User: The target's site includes a serine at the start of a helix, in the motif where carrier proteins of this kind typically bear their phosphopantetheine arm. The protein is D-alanine--poly(phosphoribitol) ligase subunit 2 from an Acidobacteriota bacterium, and the binder is a nanobody.

Target sequence: MDFSTDWVREIQTLFAEKLFVEVESPDTDLFQQGILDSMSLVELLLQLEQTYGFTVSIMDLDTEDIRTIRKIAELVSARVPAPALVKVR

Starting nanobody: EVQLVESGGGLVQPGGSLRLSCAASGRTFSQADMGWFRQAPGQEREFVALIDPTGSHTDYSDSAKGRFTISRDNAKNTVYLQMNSLKPEDTGVYFCAALEIYLALKFYWGQGTQVTVSS

Folding the sequences together gives this model.
């Protein structure tokens, strides 16, 4: 099973359903397009934890790790310990 | 450049209230989202509340909703956190933050103020 491809779709769905933004390309620059700002970034991080159990220290967050949906998917896939647990939550 | 100084922390009993203040220096305050974060011993710094430059949009963590209120006074370059119905689990160091997110993620942090909720 290709979990990295699944994560891109999951993050796109999260943007659409929780942040109310349709992001058609996983390579869209989320900062340049104004899709991510302080409020939506905090909401994104809360939703990632609530939905998938993903956590990251906000002090350690790198701009380039969250610049696009593809990057967010890569970040989440590398740090989530159990894909089955993510889908249950 | 932003310099942030928190105050108003202290020791309170469960159920009590505290009001934290964060004095910001510099012109970037009026354009920045401002927030409060907290850190309990041995834990990561966690989000508490955020307020936009106008004061009209706020966001809260689940643990803060209904008990804490963030506000700002742009004339005084100050952001506040009113904390009511305090619980021992609210104990920690509370940090004021200024967040600037244009083309890159930029966070500015204060030194923190201690809040201890204990009977």
């Amino acid at each position: 099973m290709d979990f990295s491809t699944d994560w891109v779709r999951e993050i796109q769905t999260l943007f659409a359903e929780k942040l109310f933004v349709e992001v058609e390309s996983p390579d869209t620059d989320l900062f340049q397009q104004g899709i991510l700002d302080s409020m939506s970034l905090v909401e994104l991080l809360l939703q990632l934890e609530q939905t998938y159990g993903f956590t990251v220290s906000i002090m350690d967050l790198d701009t380039e790790d969250i610049r696009t949906i593809r990057k967010i998917a890569e970040l989440v896939s590398a740090r989530v310990p159990a894909p089955a647990l993510v889908k249950v939550r | 450049e932003v310099q942030l100084v928190e105050s108003g922390g202290g020791l309170v009993q469960p159920g009590g209230s505290l009001r934290l203040s964060c004095a910001a220096s510099g012109r970037t305050f009026s354009q920045a989202d401002m927030g409060w974060f907290r850190q309990a011993p041995g834990q990561e710094r966690e989000f508490v509340a955020l307020i936009d430059p106008t004061g009209s949009h706020t966001d809260y963590s689940d643990s803060a909703k209904g008990r804490f209120t963030i506000s700002r006074d742009n004339a005084k370059n100050t952001v506040y956190l009113q904390m009511n119905s305090l619980k021992p689990e609210d104990t920690g160091v509370y940090f004021c933050a200024a967040l600037e997110i244009y083309l890159a993620l930029k966070f500015y942090w204060g030194q923190g103020t201690q809040v201890t909720v204990s009977s």

How do they meet?

Expert: The structures are computed, as is every verdict on whether binding rises, falls or holds; nothing is measured. With each chain numbered sequentially, that serine is target S38. Binder CDR1 and CDR2 face it and neighbouring M39, CDR3 reaches toward target F31, L41 and T63, and the framework covers target I58 and M59. Each design is compared with the template, the best design so far.

User: Could L50M+L105G+F107I cost the binder some of its grip?

Expert: Yes, the predicted grip loosens, and no reliable pose emerges. In the template, CDR2's L50 rests on target S38 and M39, while in CDR3, L105 meets target L41, L61 and T63 and F107 meets target I58. Glycine strips away a hydrophobic side chain, a plausible cost, but the edits cannot be judged separately.

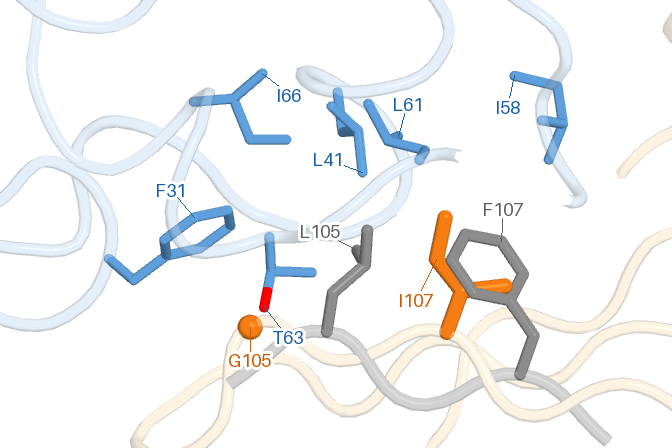
L105G and F107I near target F31, L41, I58 and L61, with old side chains gray, new ones orange and target residues blue. The close-ups each come from a single predicted structure, whose polar contacts are dashed; the text goes by what most predictions agree on, which may be fewer bonds.

User: Does F107W alone strengthen or weaken the complex?

Expert: It weakens the modelled complex, leaving the pose uncertain. The binder's phenylalanine lies against target I58, and tryptophan's larger ring may fit that spot less well.

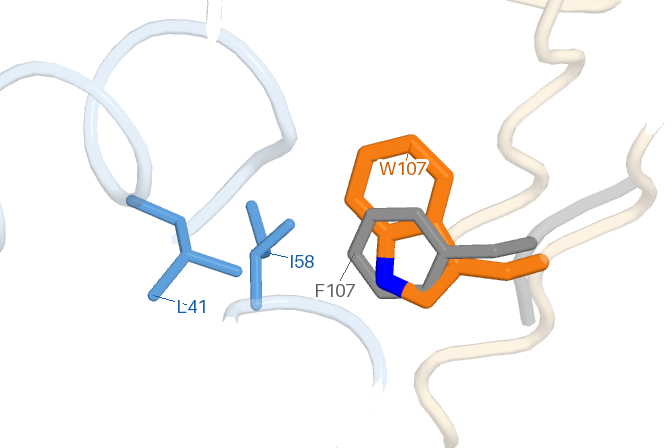
F107W beside target L41 and I58.

User: Give me a call on D33N+T58V: keep, cut, or indifferent?

Expert: Cut; predicted binding worsens. D33 in CDR1 hydrogen-bonds to target S38, and T58 in CDR2 only grazes target M39. Without a dependable pose for the variant, the cause stays open.

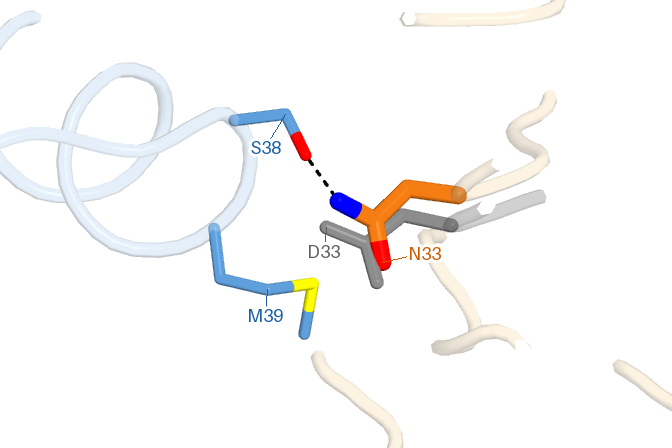
D33N beside target S38 and M39.

User: Could L50F+I51L+L105N loosen the binder's hold?

Expert: Yes, the computed hold loosens, with no settled pose. Binder I51 hardly reaches target M39, so the others are likelier suspects: position 50 gains bulk beside target S38 and M39, and 105 turns polar beside target L41 and L61.

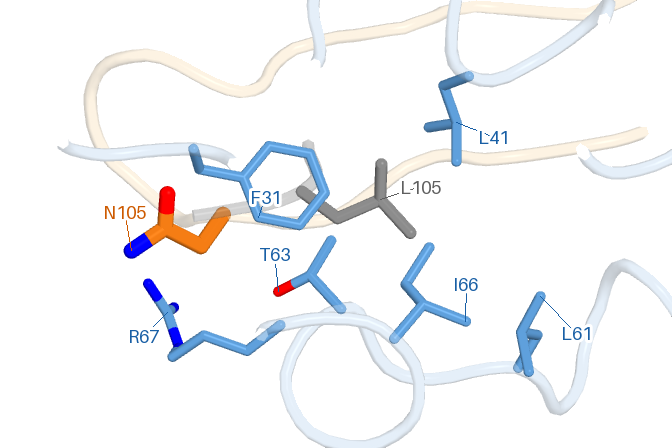
L105N among target F31, L41, L61, T63, I66 and R67.

User: Is the complex stronger or weaker with D59E+L99N+A104P?

Expert: Weaker, by prediction, and the binder cannot be placed with confidence. CDR2's D59 sits near the like charge of target E43, and glutamate retains that charge. In CDR3, L99 lies on target S38 and A104 brushes target T63; asparagine adds polarity and proline constrains the loop. Any of these could contribute.

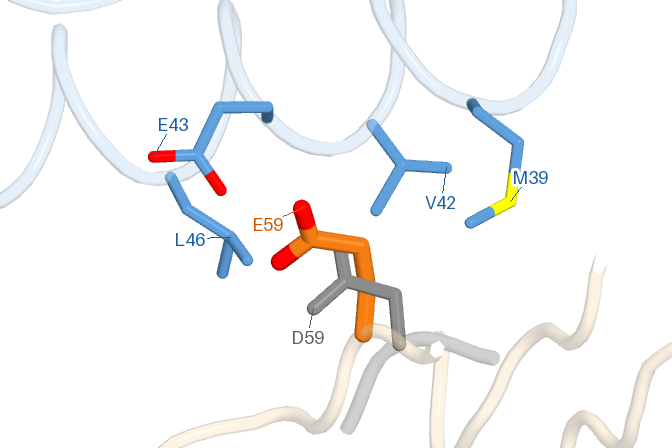
D59E near target M39, V42, E43 and L46.

User: What is the call on D59L+I101V+A104G?

Expert: Keep; predicted binding improves, and this becomes the template. Binder L59 now nestles against target V42, E43 and L46, replacing a repulsive charge with hydrophobic contact. V101 in CDR3 retains isoleucine's partners, target F31, D37 and S38, while G104 stays peripheral. Binder L50 loses target S38, and binder L105 stops packing against target T63. Position 59 offers the clearest explanation, though it is not isolated.

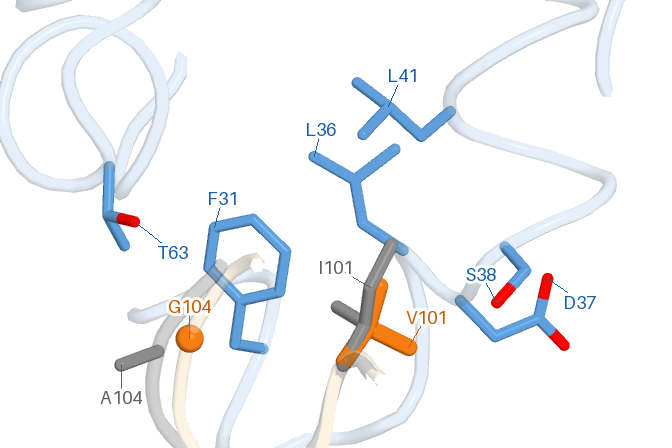
I101V and A104G near target F31, D37, S38 and T63.

User: Could L50Q+D52N cost some grip?

Expert: Yes, the modelled grip slackens. Binder Q50 gains a hydrogen bond to the backbone of target S38 and still touches M39, but gives up leucine's contact with target V42. CDR2 position 52 skims target M39 either way. The new bond may not repay the lost hydrophobic contact.

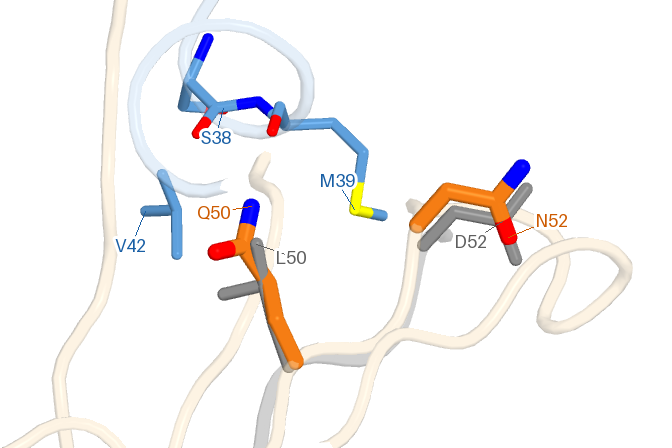
L50Q and D52N beside target S38, M39 and V42.

User: On this template, does F107W strengthen or weaken the complex?

Expert: It weakens it in the prediction. Tryptophan rests on target I58 as phenylalanine does, and binder L105 even picks up target F31 and I66. The contacts don't explain the loss, but both backgrounds favor phenylalanine.

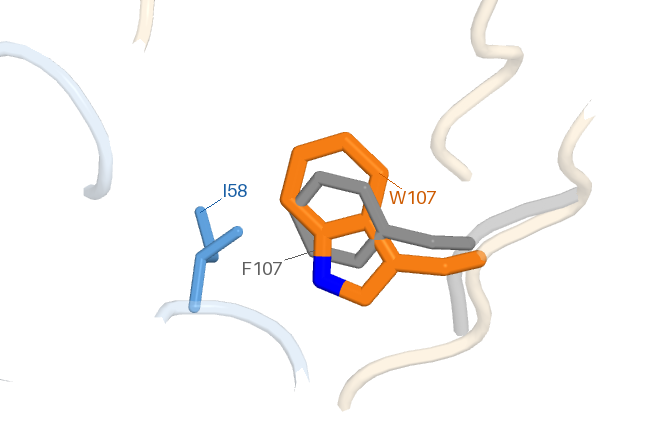
F107W beside target I58.

User: Keep, cut, or indifferent on D33A+L103E?

Expert: Keep; computed binding improves, so both edits enter the template. Binder A33 surrenders the hydrogen bond to target S38 and only grazes S38 and M39. In CDR3, E103 loosely approaches target R67, without leucine's backbone hydrogen bond. Binder D52 settles onto target M39, while binder E44 and L99 lose packing against target S57 and S38, respectively. These contacts hardly explain a gain. Removing a partly buried charge, or putting an acid near arginine, might help, though no salt bridge appears.

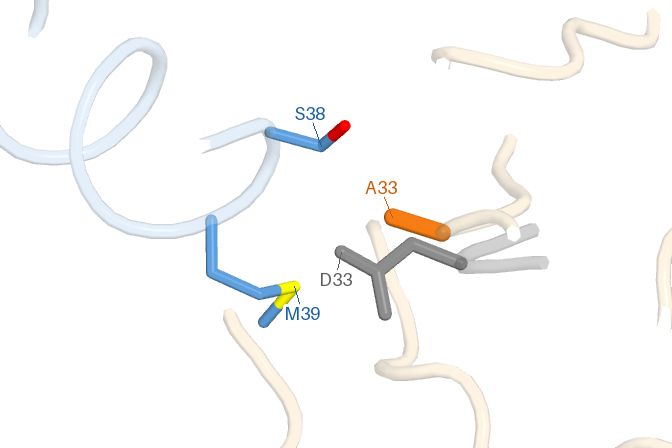
D33A beside target S38 and M39.

User: Could T58S+L105R reduce the binder's hold?

Expert: Yes, the predicted hold weakens. Binder position 58 stays marginal beside target M39. R105 hydrogen-bonds to target T63 but loses leucine's packing against target F31 and L41, suggesting that a charged side chain suits this hydrophobic patch poorly.

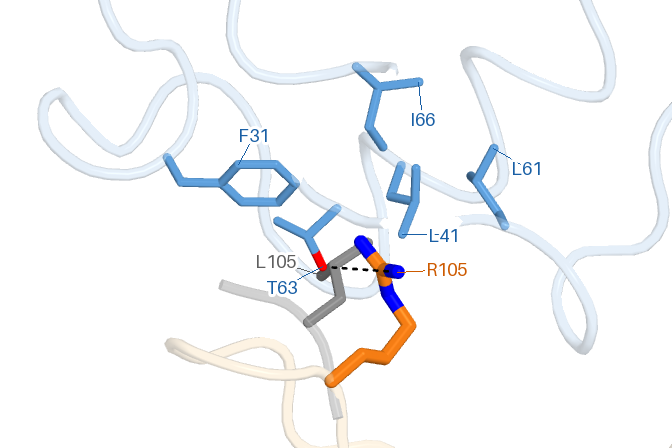
L105R among target F31, L41, L61, T63 and I66.

User: Does L99Y make the complex stronger or weaker?

Expert: Weaker, as modelled. Tyrosine preserves the backbone hydrogen bond that binder L99 makes to target S38 in this template, and adds packing there. No contact is lost, so the reason is unclear.

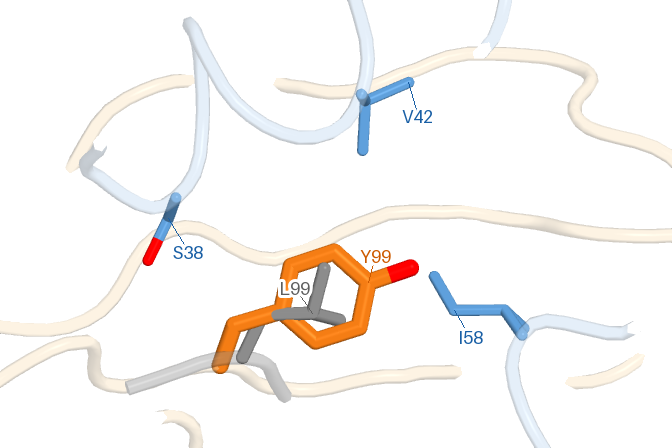
L99Y near target S38, V42 and I58.

User: Your call on L105F?

Expert: Keep; predicted binding improves, making this the template. Phenylalanine retains leucine's contacts with target F31 and L41 and the backbone hydrogen bond to target T63, and extends its packing to target L61, D62, T63 and I66. Binder E44 gains a hydrogen bond to target S57, and binder L99 trades its bond to target S38 for packing against S38 and L41. This edit earns the credit alone, probably because the ring fills the hydrophobic patch more completely.

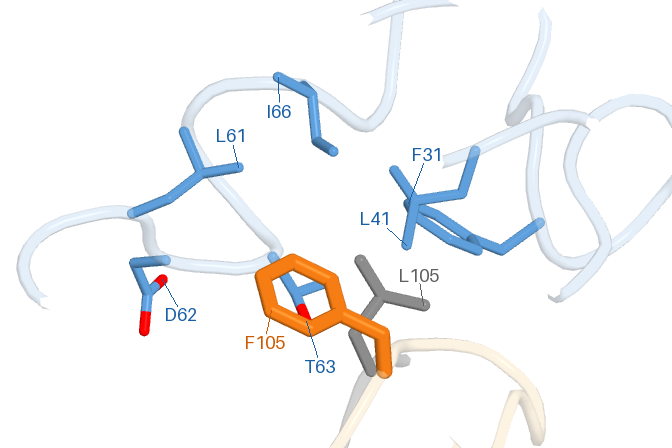
L105F among target F31, L41, L61, D62, T63 and I66.

User: Could H57K cost the binder any grip?

Expert: No, the expected grip stays about as before, and the template is unchanged. Either side chain at this CDR2 position only skirts target M39, which probably leaves little to gain or lose.

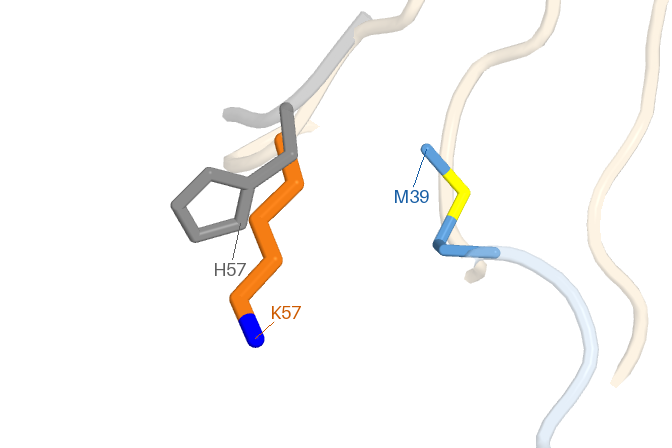
H57K near target M39.

User: Does D52N by itself strengthen or weaken the complex?

Expert: Neither, by prediction, so the template keeps D52. Both side chains lie against target M39, and the charge seems unimportant. That points toward L50Q as the liability in the earlier pair, although the template differs.

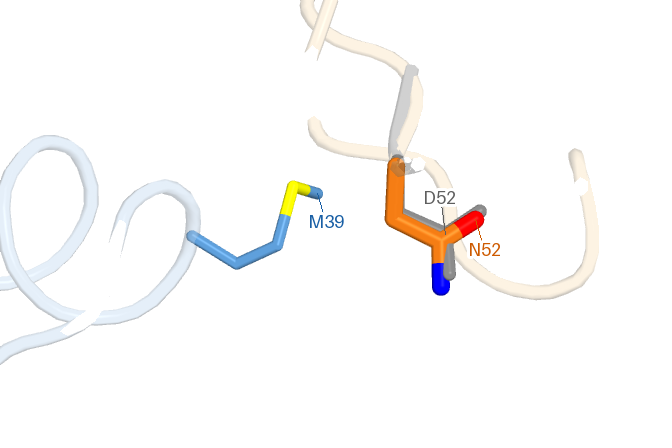
D52N beside target M39.

User: Keep, cut, or indifferent on L50A?

Expert: Cut; modelled binding worsens. Alanine still touches target M39 but no longer reaches V42. Binder L59 exchanges target L46 for M39, and framework F37 loses target I58. As with glutamine, a poorer result accompanies losing target V42, so leucine's hydrophobic reach appears to matter.

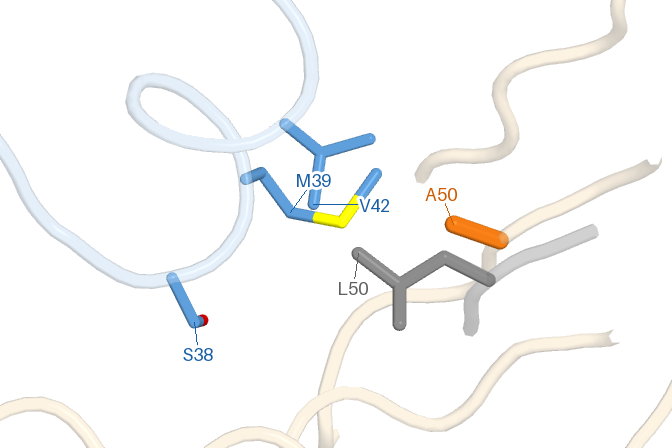
L50A beside target S38, M39 and V42.

User: Could L59V+V101G loosen the grip?

Expert: Yes, the computed grip loosens. Binder V59 only brushes target V42, E43 and L46, while G101 loses target F31 and scarcely meets D37 and S38. Binder L99 also leaves target L41, regaining its backbone bond to S38, and binder E44 nears the like charge of target D60. Both shortened side chains shed packing, so either could be responsible.

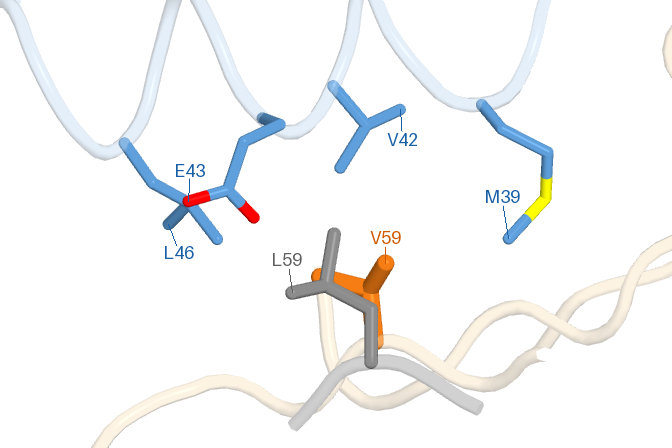
L59V near target M39, V42, E43 and L46.

User: Does T54S+L59D+E103G strengthen or weaken the complex?

Expert: It weakens the predicted complex greatly. Binder D59 gives up packing against target V42, E43 and L46 and again faces E43's negative charge, while binder E44 loses its bond to target S57. CDR2 position 54 has no lasting contact either way, and G103 preserves the backbone hydrogen bond that E103 makes to target R67 in this template. Position 59 is the likeliest cause, though glycine could also loosen CDR3.

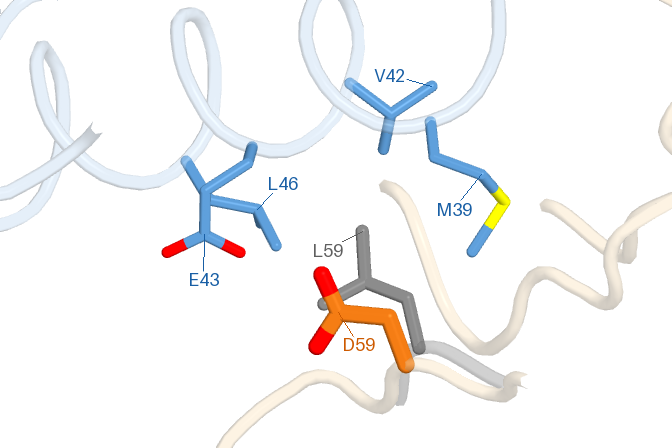
L59D near target M39, V42, E43 and L46.

User: What is the call on A33V+L99R+F107H?

Expert: Cut; predicted binding is far worse, and no trustworthy pose remains. Valine adds bulk beside target S38 and M39, arginine brings charge where binder L99 meets target S38 and L41, and histidine is more polar than the phenylalanine on target I58. Their separate effects are unknown.

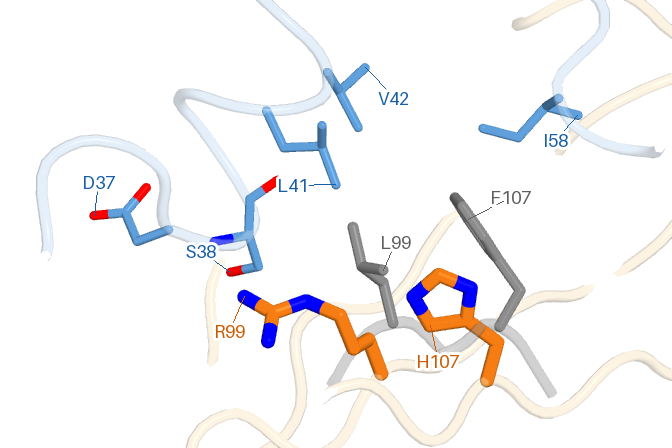
L99R and F107H, laid onto the earlier design's pose, near target D37, S38, L41, V42 and I58.

User: Which design comes out best overall?

Expert: The one carrying D33A+D59L+I101V+L103E+A104G+L105F. It is predicted to bind far better than the start, with moderate confidence in its interface.

Final sequence: EVQLVESGGGLVQPGGSLRLSCAASGRTFSQAAMGWFRQAPGQEREFVALIDPTGSHTLYSDSAKGRFTISRDNAKNTVYLQMNSLKPEDTGVYFCAALEVYEGFKFYWGQGTQVTVSS

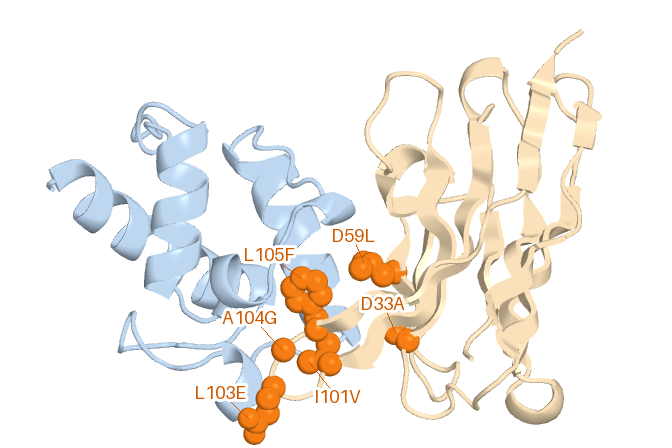
The final complex, with the target pale blue, the binder pale orange and side chains that differ from the start as orange spheres.

User: What does this target want from a binder?

Expert: The predictions favor mostly hydrophobic side chains of well-matched size. Binder position 105 does best with phenylalanine against target F31, L41, L61 and I66, alongside a backbone hydrogen bond to target T63. Leucines at binder 50 and 59 cover target M39, V42 and L46. Around target S38, the favored binder residues are L99 and V101, with a small A33, though the evidence for the latter two comes from combined edits.

Binder F107 and framework F37, R45 and W109 cover target I58 and M59, and framework F47 meets target V42 and L46. Binder E44 bonds to target S57, and binder 103 to target R67 through a backbone bond. Binder 52 and 57 tolerate the substitutions tried.

The predictions discourage an acid at binder 59 facing target E43, shrinking the side chains at 50, 59 or 101 beyond the best design's, polar replacements at 50 or 105, tyrosine at 99 and tryptophan at 107. Designs that trade hydrophobic packing for a side-chain hydrogen bond at 50 or 105 are predicted to bind less well.